The target is the cell fate regulator YmcA from Vagococcus.

Target sequence: MEQTVEAALQDLLAELAENPIIIAYKAIEDQAKNHPKLLEIAEAIKHEQKQAVKFAHYGKPIAEREAIKKADVLMKEFEEHPLVVTYRQRLIEANDLLQYVTNLVEKEVNIQLALKFENALNLQDKEN

Starting minibinder sequence: MEEDKSLWELFVEAAEILAEIKEEPEPSPETLERRQRRFERIKRGLANPNKRKNSRGSFWRVMAGEDEEQ

Predicted structure:
Amino acid sequence: MEQTVEAALQDLLAELAENPIIIAYKAIEDQAKNHPKLLEIAEAIKHEQKQAVKFAHYGKPIAEREAIKKADVLMKEFEEHPLVVTYRQRLIEANDLLQYVTNLVEKEVNIQLALKFENALNLQDKEN
Amino acid sequence: MEEDKSLWELFVEAAEILAEIKEEPEPSPETLERRQRRFERIKRGLANPNKRKNSRGSFWRVMAGEDEEQ
């Protein structure tokens, strides 16, 4: 009996691992995780944002606005990068699949709750 | 304890619940409550992708297109 739960779990996990959406998401995540140009741009964005906070703190609004403009240009370059565009698309698809699986869980849990509630009502009616 | 999970770990947890439901469709009240709590954690992980275990610092949040509040 306990063996059947473990077997069912392994079957579901094998089906998920073979799902093209999951495979594509893992592949693009691996391509992006140590990409030197994307990492360089992300670091430059952080630098300019920290500079903007520093300039605001020391009352230098012109320098602050220049740092914000530099960060915005870098962010646009980052967001237009083909790997970033692809990663975001794969992430949306993977999240949609997870939402679908999560909806199946919700339906099954709600069915179990409804049956338990209906049984409790039937017992109560007999006592009245 | 840490409630942040990777995307794959969320899939695994959802699969675990489905497998348990398939093999025990009439659970005890304690088991049903546990399944509901685990399910709610999965829903929170769906709502906040940038808080997942593999979201390390600003790089992955920028990759995902998530905005940070101050």

All structures and changes in binding described here come from a computational model that judges predicted interfaces, and none is measured.

What does the substitution W8F do in the binder's first helix?

Prediction: It is expected to reduce affinity, so the starting design remains the reference, the best design so far. Binder Trp8 lies against target Leu13, Leu16, Ala17, Ile22 and Lys26. A smaller ring probably covers this mostly nonpolar patch less well, although the candidate cannot be placed reliably on the target.

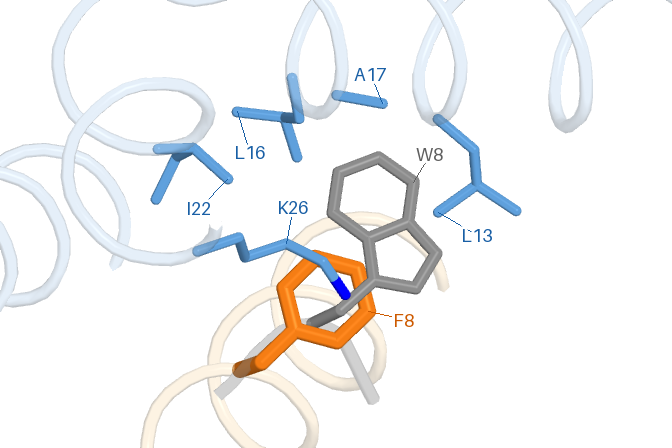
W8F beside target Leu13, Leu16, Ala17, Ile22 and Lys26, with the old side chain gray, the new one orange and target residues blue. Only one of the repeated predictions is pictured each time, with dashes for its possible hydrogen bonds; the discussion ignores those that don't recur across predictions.

How does I42E, in the second helix, compare with the reference?

Prediction: Reduced affinity is expected, and the substitution is dropped. Binder Ile42 rests against target Thr102. The glutamate's position is uncertain, but partly burying a charge where a hydrocarbon side chain sits could be costly.

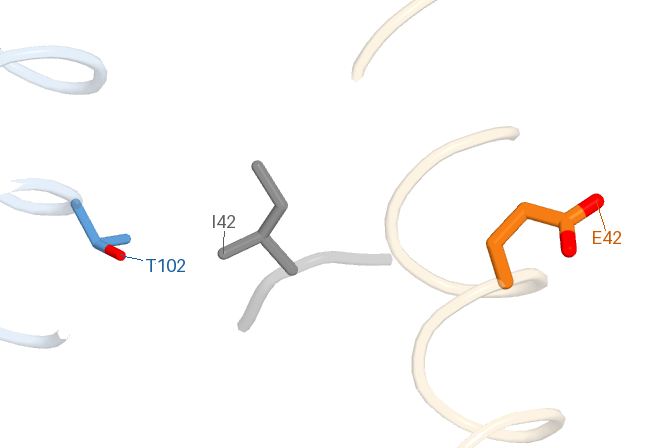
I42E near target Thr102, with the candidate overlaid on the reference pose.

What happens with F11H in the first helix?

Prediction: This substitution is expected to reduce affinity and is not kept. Binder Phe11 sits among target Leu16, Ile22, Leu97, Leu98 and Val101. The more polar histidine plausibly suits this hydrophobic cluster less well, though there is no dependable structure to confirm it.

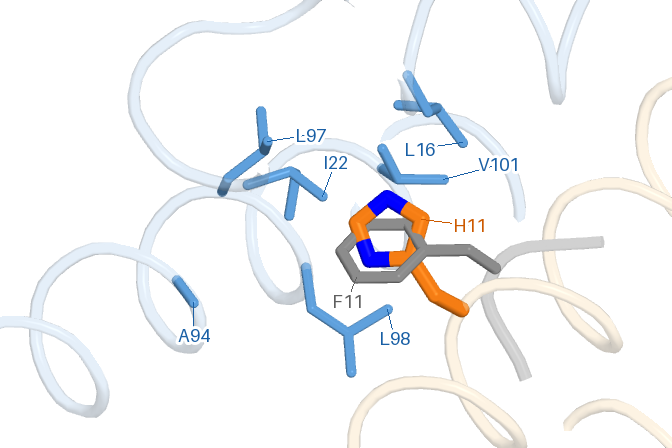
F11H among target Leu16, Ile22, Leu97, Leu98 and Val101.

How does a candidate combining P27E, I42H and W60L fare?

Prediction: The combination is expected to reduce affinity, leaving the reference in place. Beforehand, the binder's loop residue Pro27 meets target Gln112, Ile42 meets target Thr102, and third-helix Trp60 spans target Glu29, Ala32, Lys33 and Tyr87. Losing the broad tryptophan ring may matter, but the new arrangement is uncertain and any of the three could be responsible.

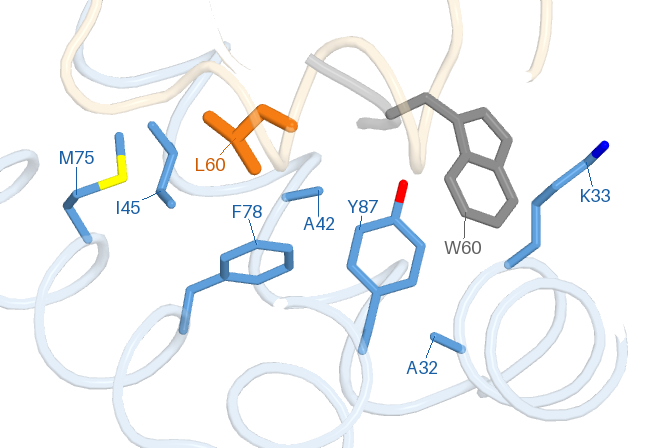
W60L with target residues including Ala32, Lys33, Phe78 and Tyr87.

What follows from L18V and A19R in the first helix, with F59I in the third?

Prediction: Affinity is expected to fall, and none is retained. In the reference, binder Leu18 touches target Leu104 and Val105, Ala19 touches target Ala8 and Leu9, and Phe59 nestles among target Leu38, Leu39, Ala42 and Phe78. Valine and isoleucine branch close to the backbone and may fill these sites less well, but without a trustworthy pose the cause stays open.

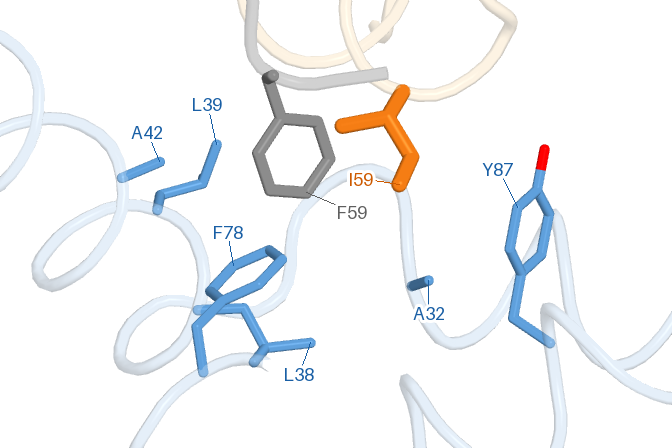
F59I overlaid on the reference pose, near target Leu38, Leu39, Ala42 and Phe78.

What about L18T, A19S and I42V together?

Prediction: They are expected to reduce affinity, so the reference stands. Threonine and serine bring hydroxyl groups to binder positions that face nonpolar target residues, while valine shortens the side chain beside target Thr102. Poorer hydrophobic packing is a reasonable guess, though the model gives no firm placement.

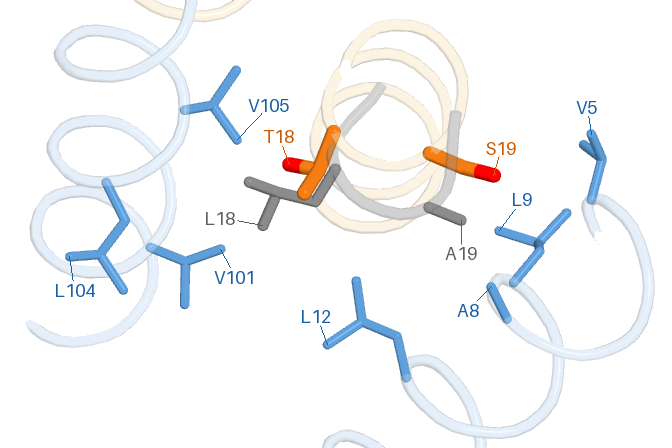
L18T and A19S with target Ala8, Leu9, Leu104 and Val105.

How do F11Y, E23D and P27A affect the design?

Prediction: This candidate is expected to reduce affinity and is set aside. It adds a hydroxyl at binder Phe11's hydrophobic site, shortens binder Glu23 beside target Thr4 and Val5, and removes the rigid proline beside target Gln112. Its own contacts are unresolved, and the three effects cannot be separated.

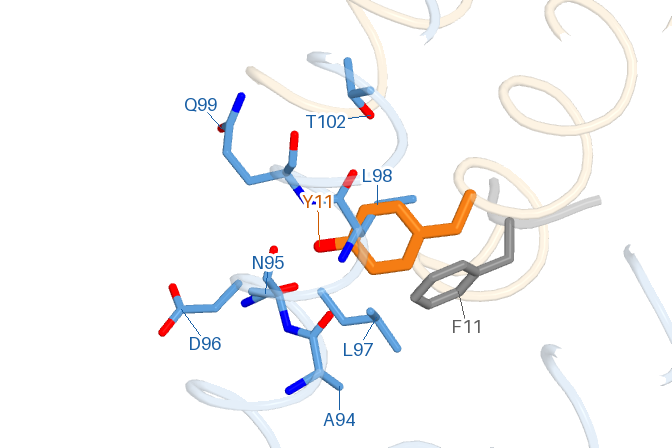
F11Y overlaid on the reference pose, near target Ala94, Leu97, Leu98 and Thr102.

What does P49I do in the second helix?

Prediction: It is expected to enhance affinity, and this candidate becomes the reference. Binder Pro49 only grazes target Asn95, whereas Ile49 sits against it. The binder also shifts: its Asn50 hydrogen-bonds to Asn95, and its Lys53 meets target Leu91 and forms a backbone hydrogen bond to target Arg88. Replacing proline may let the helix settle more favorably, apparently outweighing binder Phe59's lost contacts with target Leu38, Leu39 and Phe78.

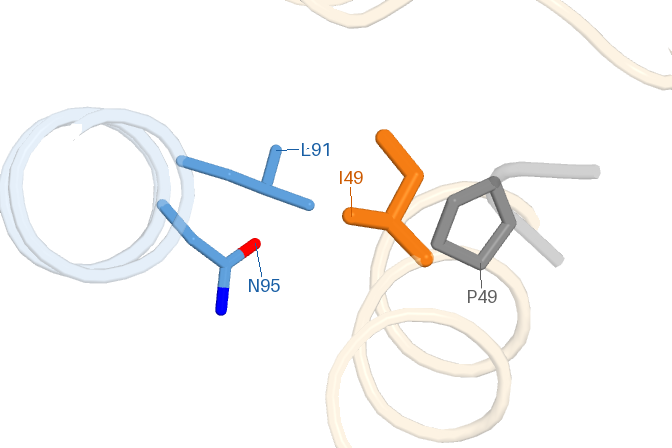
P49I beside target Leu91 and Asn95.

What comes of A19Y and E23L in the first helix, plus Q70W at the binder's end?

Prediction: Together they are expected to reduce affinity, and they are discarded. Binder Tyr19 keeps target Ala8 but loses Leu9, and binder Leu23 keeps target Val5 but loses Thr4. Position 70 finds no lasting partner before or after. Elsewhere, binder Leu18 gains target Leu104 while Phe11 loses target Leu16. The added hydrophobic surface seems to yield little useful packing.

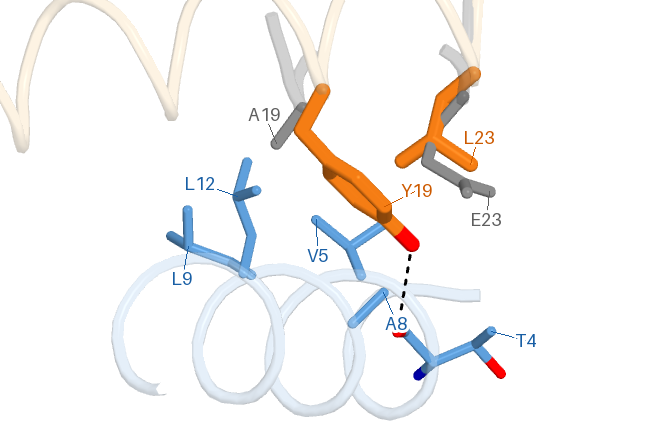
A19Y and E23L with target Thr4, Val5, Ala8 and Leu9.

How does the binder respond to L7P in the first helix, with L46M and N50D in the second?

Prediction: The set is expected to enhance affinity greatly and gives the new reference. Binder Leu7 touches target Tyr25 and Ala94; Pro7 touches Tyr25, Leu91 and Asn95. Binder Met46 preserves leucine's contacts with target Leu98, Gln99 and Thr102 and adds a backbone hydrogen bond to Asn95. Binder Asp50 retains the hydrogen bond to Asn95, though it brings a negative charge near target Asp96.

The pose moves too, with binder Phe11 trading target Ile22 and Leu97 for Leu12 and Leu13. The gain may reflect this overall reseating, and no single substitution can take the credit.

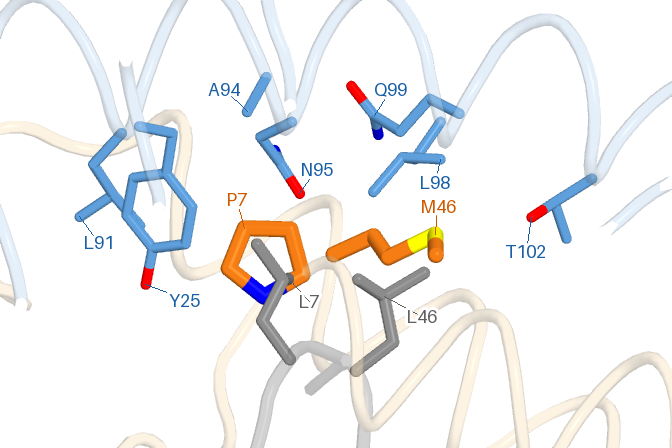
L7P and L46M with target Tyr25, Leu91, Asn95, Leu98, Gln99 and Thr102.

What is the effect of M46S with the loop substitutions S55E and R56Y?

Prediction: A large reduction in affinity is expected, so the reference is unchanged. In a shifted pose, binder Ser46 hydrogen-bonds to target Glu106 and gives up methionine's contacts. Binder Glu55 loses serine's hydrogen bond to target Arg88, and Tyr56 makes no consistent contact. Binder Trp8 also parts from target Ala17 and Ile22. New contacts farther along the first helix apparently do not compensate.

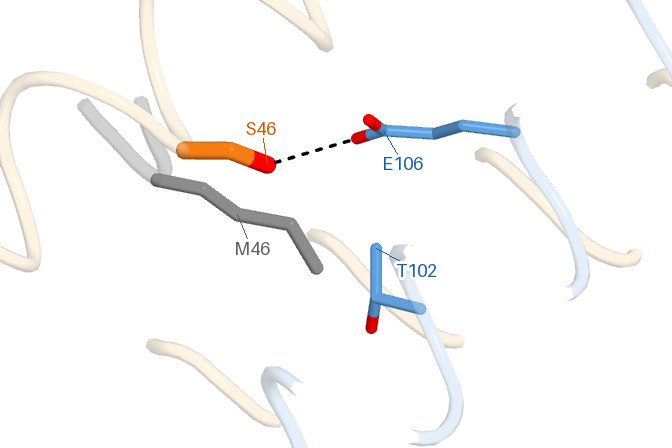
M46S near target Thr102 and Glu106, with the earlier binder overlaid on the new pose.

What do A15L and A19K in the first helix do alongside R56P?

Prediction: They are expected to enhance affinity, and all three pass into the reference. Each old residue only brushes the target. Now binder Leu15 reaches target Leu12, Leu13 and Val105, Lys19 lies along target Leu9 and forms a salt bridge with target Glu6, and Pro56 meets target Met75 and Phe78. Binder Phe59 loses target Ala32 and Lys33. Filling nonpolar space and pairing opposite charges could both help, though their shares are unknown.

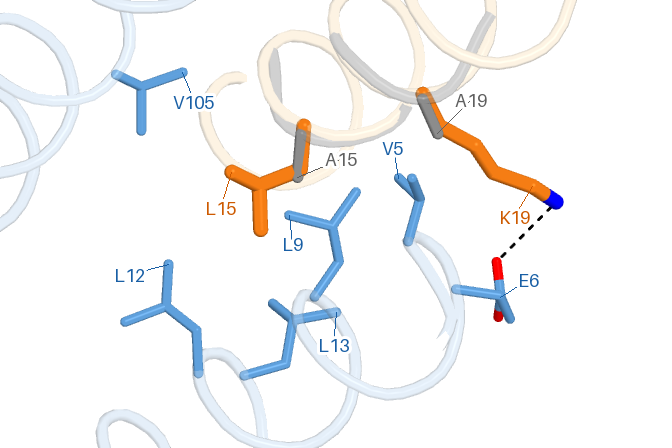
A15L and A19K with target Glu6, Leu9, Leu12, Leu13 and Val105.

How does N54S, late in the second helix, compare?

Prediction: Affinity is expected to stay about the same, and the reference keeps Asn54. That residue touches target Glu79 and Val84 and hydrogen-bonds to Arg88, while serine hardly reaches Arg88. The contacts do not explain why this loss costs so little.

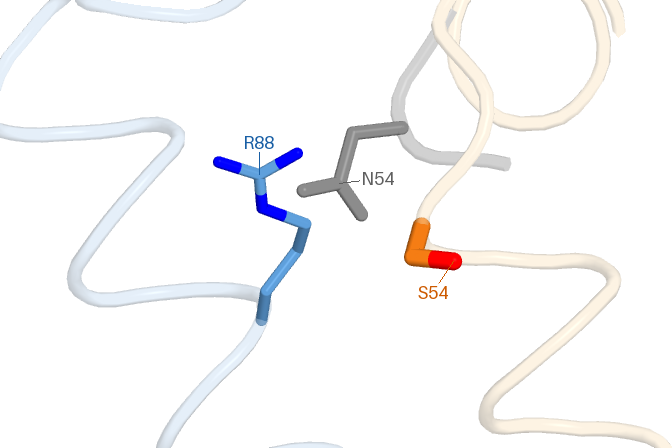
N54S near target Arg88, with the earlier binder overlaid on the new pose.

What happens when P7V and L15S are joined by E33M in the second helix?

Prediction: This candidate is expected to reduce affinity sharply and is not adopted. It alters binder Pro7 beside target Tyr25, Leu91 and Asn95, Leu15 in its hydrophobic site, and Glu33 against target Phe117. A small polar serine seems a poor replacement for leucine there, but the pose is uncertain and the other substitutions may contribute.

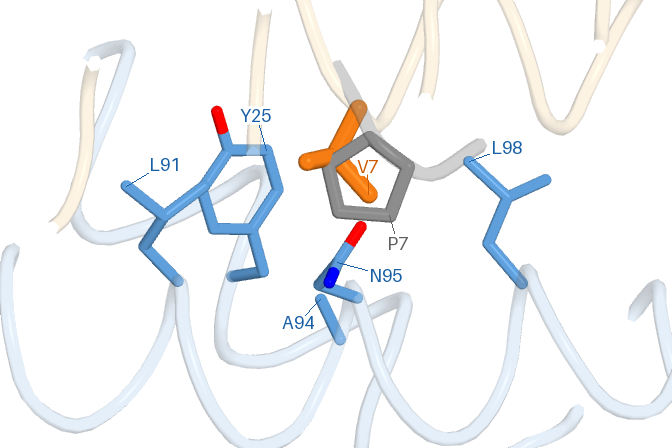
P7V with target Tyr25, Leu91, Ala94, Asn95 and Leu98.

What does F11Y do on its own?

Prediction: It is expected to reduce affinity greatly, so Phe11 stays. Binder Tyr11 hydrogen-bonds to the backbone of target Leu16 and exchanges target Leu12 and Leu13 for Ile22 and Leu97. As the binder shifts, its Trp8 loses target Leu13 and Ala17, and its Pro7 loses target Asn95. Accommodating the hydroxyl appears to cost more in neighboring packing than the hydrogen bond returns.

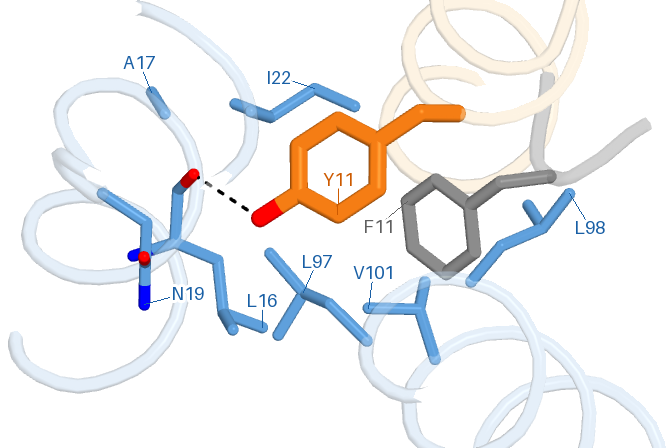
F11Y among target Leu16, Ile22, Leu97, Leu98 and Val101.

How does the design fare with K19R?

Prediction: Essentially unchanged affinity is expected, and Lys19 is retained. Binder Arg19 preserves the salt bridge with target Glu6 and the contact with Leu9, and also reaches target Val5. Either long, positive side chain seems to serve in this reference, a reason not to blame A19R alone for the result of its earlier combination.

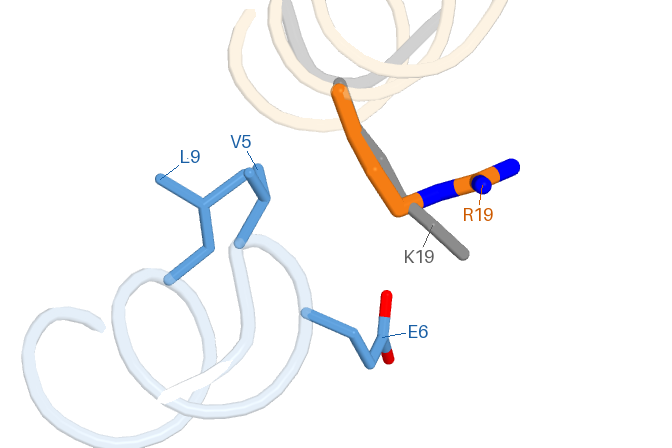
K19R beside target Val5, Glu6 and Leu9.

What results from Q36K and K53A in the second helix, with G57E in the following loop?

Prediction: The combination is expected to enhance affinity and becomes the reference. Binder Lys53 has no stable target contact by this stage, whereas Ala53 fits against target Leu91 and Ile92 and makes a backbone hydrogen bond to Arg88. Binder Lys36 keeps glutamine's contact with target Leu113, and Glu57 only skims target Met75 and Glu79. Binder Asn54 gains target Ile92, while Phe59 loses target Phe78. The small alanine may let the helix approach more closely, but its effect is not isolated.

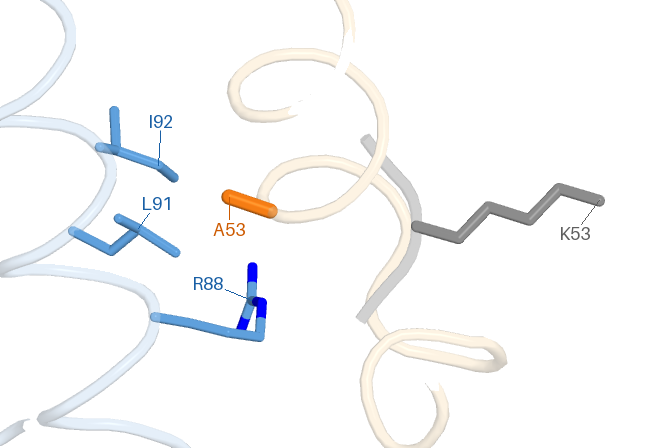
K53A near target Arg88, Leu91 and Ile92, with the earlier binder overlaid on the new pose.

The best design overall carries L7P, A15L, A19K, Q36K, L46M, P49I, N50D, K53A, R56P and G57E. It is expected to have much higher affinity than the starting design, and its interface is modelled with confidence.

Final sequence: MEEDKSPWELFVEALEILKEIKEEPEPSPETLERRKRRFERIKRGMANIDKRANSPESFWRVMAGEDEEQ

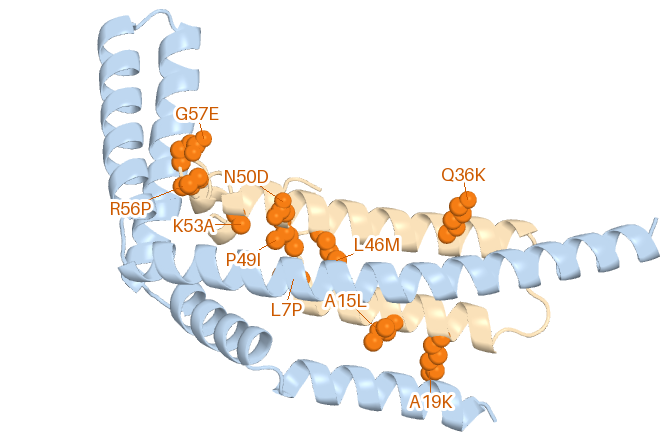
The whole final complex, with the target pale blue, the binder pale orange and side chains that differ from the start as orange spheres.

The predictions favor a binder whose first helix lays nonpolar side chains across target Leu12, Leu13, Leu16, Leu98, Val101 and Val105. The clearest preferences are the large ring of tryptophan at binder position 8 and phenylalanine at 11. Leucines at 15 and 18 extend this surface, although their support comes from combined substitutions. At its edge, either lysine or arginine at 19 can pair with target Glu6.

Along the second helix, the predictions favor isoleucine over proline at 49, beside target Asn95. The preferred combinations also place methionine at 46, against target Leu98, Gln99 and Thr102, and alanine at 53, against target Leu91 and Ile92. In the final model, binder Phe39 adds packing around target Val105, while binder Phe59, Trp60 and Met63 cover a further patch that includes target Phe78 and Tyr87. None of these four is tested alone.

The predictions argue against a smaller ring at binder position 8, a polar ring at 11 and glutamate at 42. Less directly, they disfavor small polar residues at 15, 18 and 46. Across the interface, they favor preserving a close hydrophobic fit over adding a hydrogen bond that disturbs it.